# Minibinder substitutions against a Neisseria shayeganii DUF3019 protein

The target was the DUF3019 domain-containing protein of Neisseria shayeganii.

Target sequence: MNRQAVLSTVLLCCTTPLAHALDERDQGEYVVLNTEERPTAMQMRFFLSGAQWMMDGRQAPQAWRPVCRAEGPCRLIDADENDILAWKAVLPWHWQPLAFSCIKNQSMAFCRVTHSQDPNRRAYWMFALLNQPAQAIPLNRLR

Starting binder: MTVIEFFQHLFAAALQVQDPSFSEEDKKKIKEDLRKMRKEVRKSNPKGISKETLEEMLKIFFGEQ

Every structure and every effect on binding described here came from computation, not from experiment.

## The binder's loops and neighbouring helices

The first mutant, G48L with I49L, was predicted to diminish binding sharply relative to the starting design. In the binder loop leading into helix 3, G48 had made a backbone hydrogen bond to target N131, and I49 had rested on target L130. The mutant could not be placed reliably, so it was unclear which substitution was responsible.

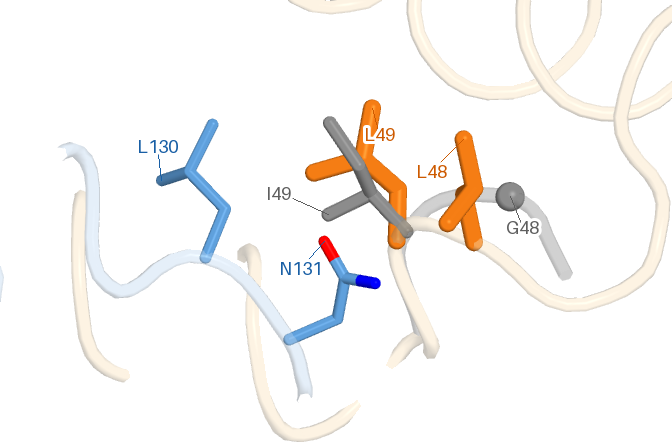
G48L and I49L beside target L130 and N131, with old side chains in gray, new ones in orange and target residues in blue. The close-ups each come from a single predicted structure, whose polar contacts are dashed; a bond that most other predictions lack is treated as absent in the text.

Q18Y with M57F was expected to hurt badly. Binder Q18, on helix 1, had hydrogen-bonded to the backbone of target P66, while M57, on helix 3, lay against target S107 and L130. No dependable complex emerged. Both flexible side chains had become rigid rings, either of which may have been hard to accommodate.

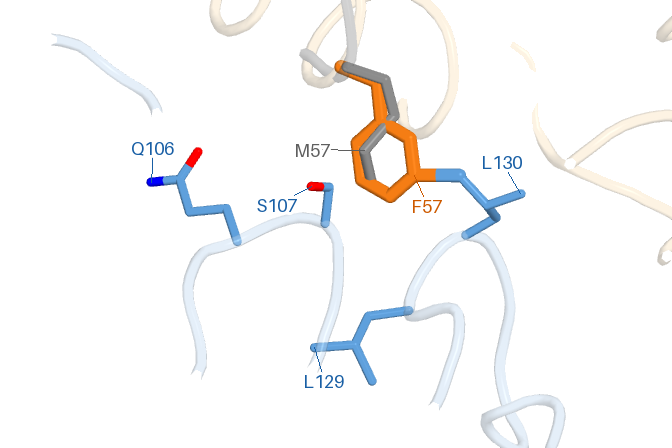
M57F near target Q106, S107, L129 and L130.

A large predicted loss of binding followed F11R with D19V. F11 on helix 1 had covered target M42, M44, M55 and G57, and D19, in the following loop, had formed a salt bridge with target R65. The mutant's position was uncertain, but putting a charge among methionines and removing the arginine's partner were both plausible costs.

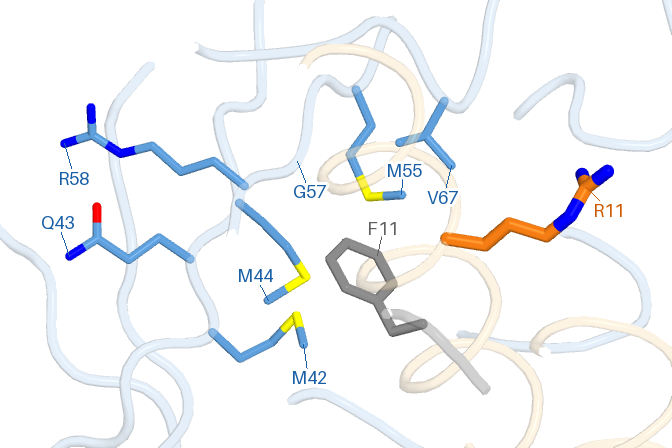
F11R, laid onto the earlier pose, near target M42, M44, M55 and G57.

## Helix 3 and the loop before it

E56F with I60V, both on helix 3, was expected to hurt. Binder E56 had only grazed target Q106, whereas I60 had nestled against target P73, C74, Q106 and S107. The shorter valine may have filled that site less well, though the mutant gave no trustworthy pose to check.

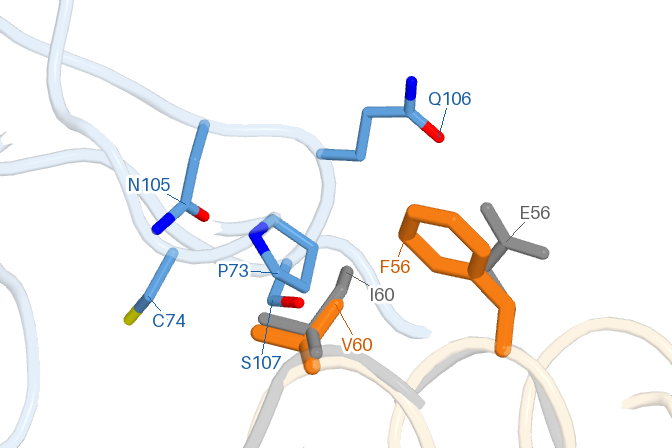
E56F and I60V beside target P73, C74, Q106 and S107.

Combining I49L with I60M was predicted to diminish binding greatly, and the starting design remained the current lead. The binder's isoleucines had met target L130 and the patch around target P73, respectively. Both replacements were hydrophobic, yet no reliable complex formed, which hinted that shape mattered at one or both positions.

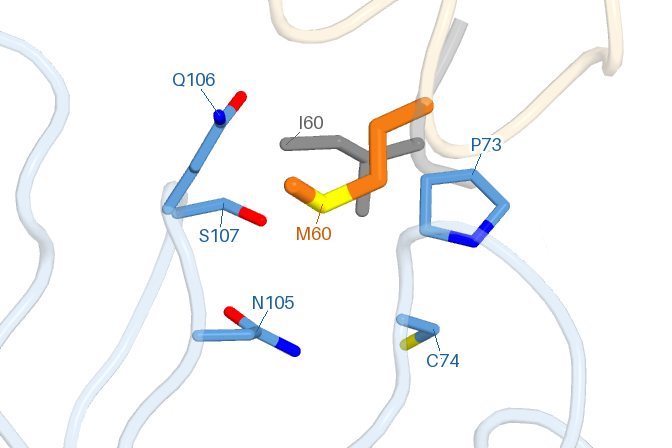
I60M beside target P73, C74, Q106 and S107.

G48L with E64P was predicted to boost binding, and this mutant became the current lead. Binder L48 kept the backbone hydrogen bond to target N131 and added side-chain contact with target L130 and N131, which glycine could not offer. Position 64, in the binder's tail, had no steady contact before or after. Elsewhere, binder V3 moved from target L130 to N131, I4 reached target Q135, and K47 settled against target Q132, while F11 and A12 lost target M55 and Q59, respectively.

The added leucine surface was a plausible source of the gain, though E64P could have contributed. Since L48 was tolerated here, suspicion for the first mutant's result shifted toward I49L.

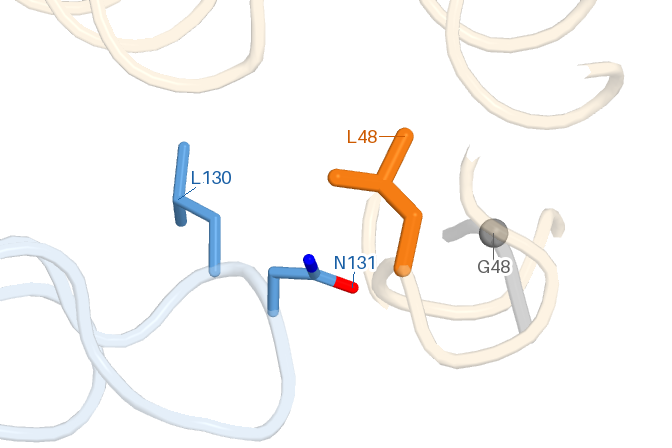
G48L beside target L130 and N131, with the old binder laid onto the new pose.

## Across helices 1 to 3

F11L with T53Y was expected to hurt severely. In the current lead, F11 lay over target M42, M44 and G57, and T53 on helix 3 just brushed target Q106. The mutant could not be positioned with confidence. Leucine may have covered less than the ring did, or tyrosine may have crowded the interface.

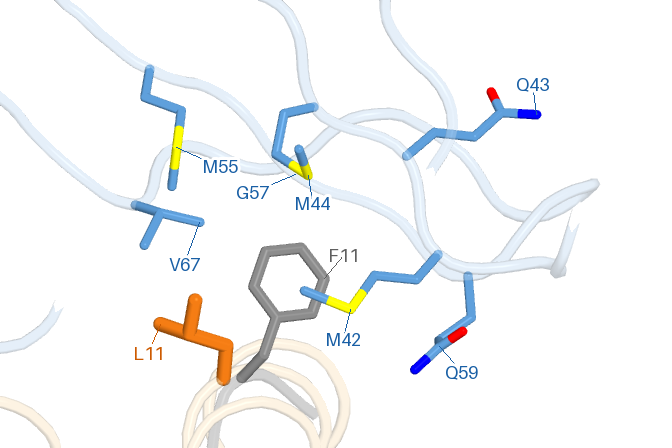
F11L, laid onto the earlier pose, near target M42, M44, M55 and G57.

The mutant carrying K36E and F61H was expected to help, and both substitutions were carried forward. Position 36, on helix 2, had no steady target contact with either charge. F61 on helix 3 had touched target V67 and C74 in the starting design but no longer did so steadily, and H61 reached them only lightly. Binder Q18 also gained contact with target R65, and M57 with target S107. These modest shifts did not clearly explain the gain or assign it to either substitution.

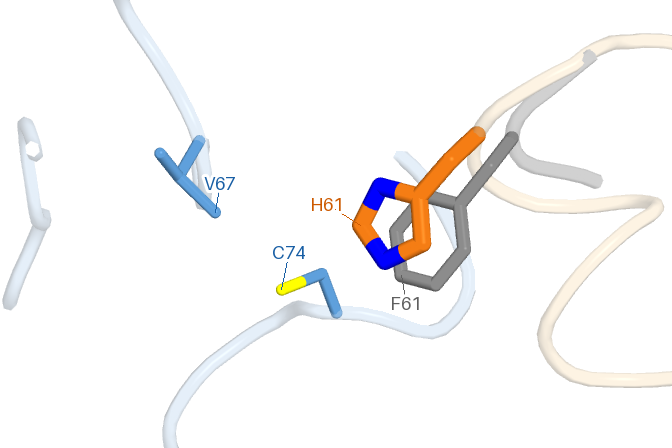
F61H beside target V67 and C74.

For K47R with E56I, the prediction was diminished binding. In the binder loop, arginine leaned on target Q132 just as lysine had. On helix 3, isoleucine gave up the glutamate's faint contact with target Q106. Losing a polar group near that glutamine may have mattered, but the contacts explained little.

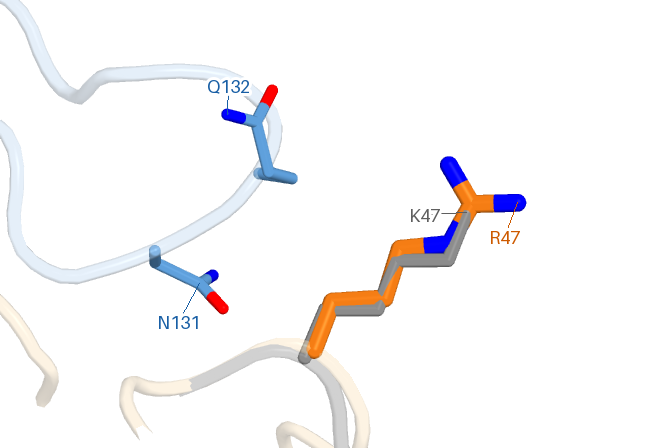
K47R beside target N131 and Q132.

## Helix 1 and the loop facing target L130 to Q132

F7N alone was predicted to diminish binding drastically. This helix 1 phenylalanine had sat among target M42, M108, M126, A128, L130 and I137, a hydrophobic pocket formed largely by strands. With asparagine, no credible pose was found. A small polar amide probably could neither fill the pocket nor replace the hydrogen bonds it would lose on leaving water.

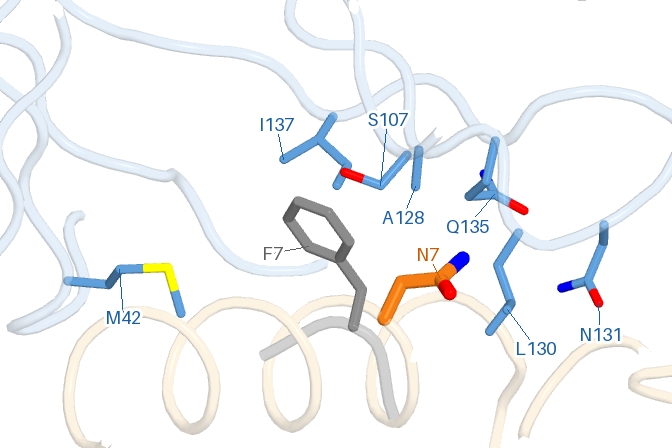
F7N near target M42, A128, L130 and I137.

F11Y with L15W was expected to hurt considerably. Binder F11 had contacted target M42, M44 and G57, and L15, a helical turn along, had contacted target G57 and R58. Glycine lets a helix approach closely, so the extra hydroxyl or the bulky indole may have lacked room. The mutant's placement was too uncertain to tell.

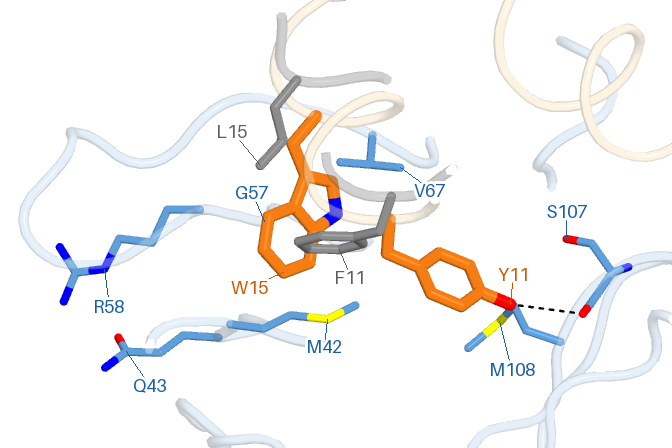
F11Y and L15W near target M42, G57, R58 and V67.

Two asparagines, Q18N and K47N, were together predicted to diminish binding. Binder Q18 had lain against target R65 and P66 and hydrogen-bonded with both, whereas the shorter N18 only skimmed them. N47 stayed against target Q132 and added a hydrogen bond to its backbone. Lost reach at position 18 was one possible cause, but neither substitution was tested alone.

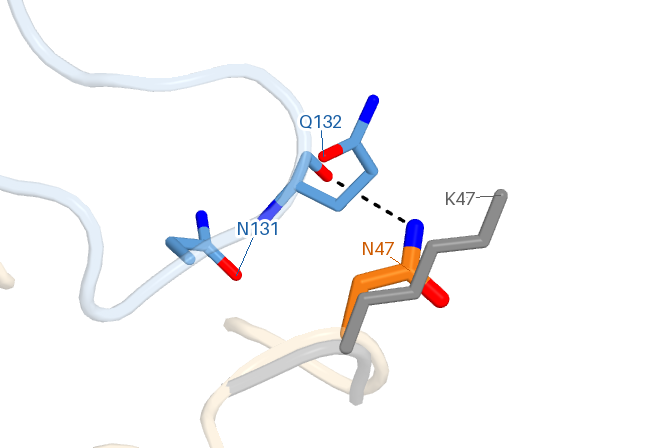
K47N beside target N131 and Q132.

N45Q with I49M, both in the binder loop, was expected to hurt a great deal. N45 had been in marginal contact with target N131. I49 had held target L130 through both its side chain and a hydrogen bond between the two backbones. No reliable pose remained, perhaps because flexible methionine supported that arrangement less well.

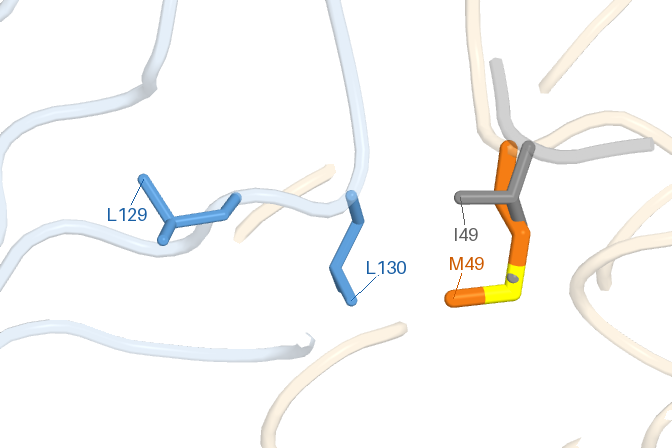
I49M beside target L129 and L130.

The single substitution L15V was predicted to boost binding and gave a new current lead. On helix 1, valine kept leucine's contacts with target G57 and R58 and added target R65, although binder Q18 lost its backbone hydrogen bond to that arginine. The compact side chain may have seated the helix better against the strand, a reading consistent with the earlier L15W mutant.

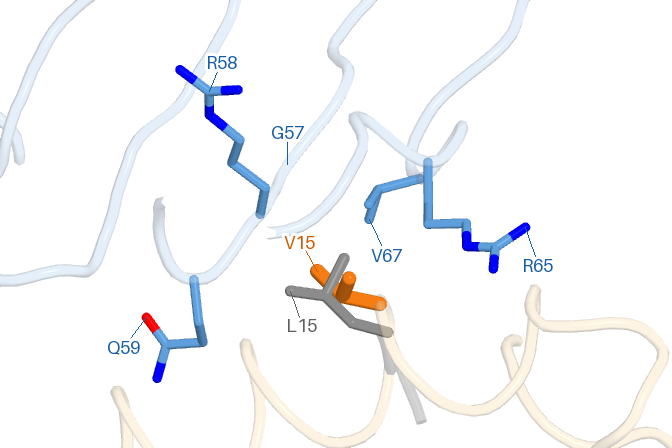
L15V beside target G57, R58 and R65.

F7A with R42K was predicted to diminish binding steeply. Alanine retained only slight contact with target A128 and L130, leaving the rest of the phenylalanine's pocket unattended. Binder position 42, on helix 2, had no steady contact either way. Taken with F7N, this suggested that position 7 needed hydrophobic bulk, and that being nonpolar was not enough.

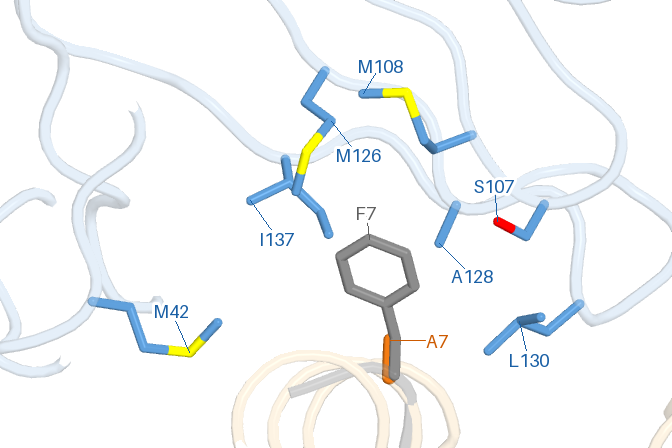
F7A near target M42, M108, M126, A128, L130 and I137.

## Contacts around target P66, S107 and L130

Q18N with M57L was expected to leave binding about the same, and neither was kept. Binder N18 lost target R65 but stayed against target P66 and hydrogen-bonded to its backbone. L57 kept methionine's contacts with target Q106 and S107 but lost target L130. The changes may have been minor or offsetting, and they cautioned against blaming Q18N alone for the earlier asparagine pair.

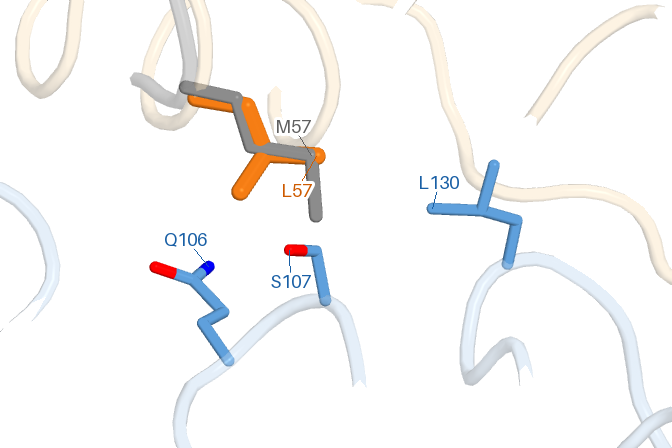
M57L beside target Q106, S107 and L130.

On its own, I49L was expected to hurt heavily. Leucine lost the backbone hydrogen bond to target L130 and made only glancing contact with target L130 and N131. The disturbance spread, as binder V3, I4 and F7 lost target N131, Q135 and M42, respectively. New contacts from binder F11, T53 and I60 to target M55, L130 and Q106 did not compensate. Isoleucine branches next to the backbone, unlike leucine or methionine, and that shape probably held the loop in position. This would fit every mutant that changed position 49.

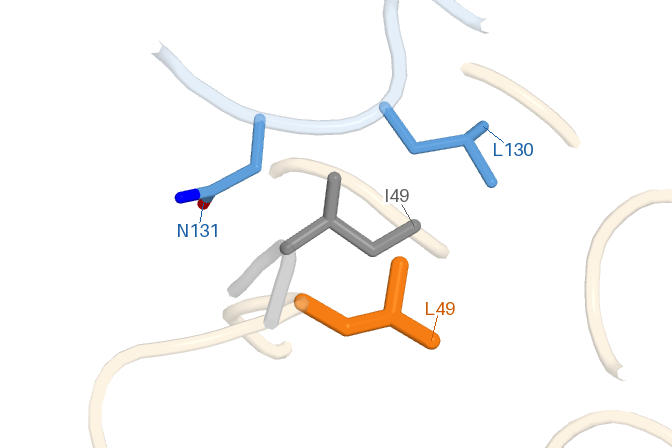
I49L beside target L130 and N131, with the old binder laid onto the new pose.

## The final design and the target's preferences

The best design carried L15V, K36E, G48L, F61H and E64P. Its predicted binding was far better than that of the starting design, and its interface was modelled with confidence.

Final binder: MTVIEFFQHLFAAAVQVQDPSFSEEDKKKIKEDLREMRKEVRKSNPKLISKETLEEMLKIHFGPQ

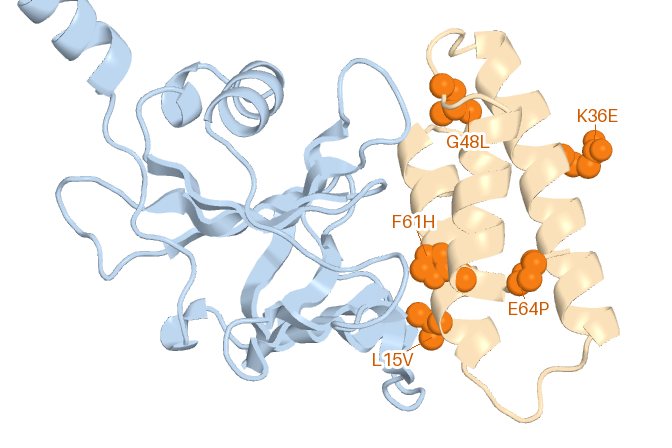
The whole final complex, with the target pale blue, the binder pale orange and side chains that differ from the start as orange spheres.

The predictions most clearly favored a large hydrophobic ring at binder position 7, filling the pocket around target M108, M126 and I137, and isoleucine at 49, with its backbone paired to target L130. Compact valine was preferred over leucine at 15, facing target G57 and R58. On evidence from paired substitutions only, they also favored F11 over the target's methionines, L48 against target L130 and N131, I60 by target P73 and C74, and the acidic D19 opposite target R65. Binder E36, H61 and P64 belonged to improved mutants, but their individual value was unresolved.

The changes to avoid, by these predictions, were small or polar residues at 7 and even similar hydrophobic replacements at 49. Less certainly, they argued against arginine, leucine or tyrosine at 11 and against added bulk at 15.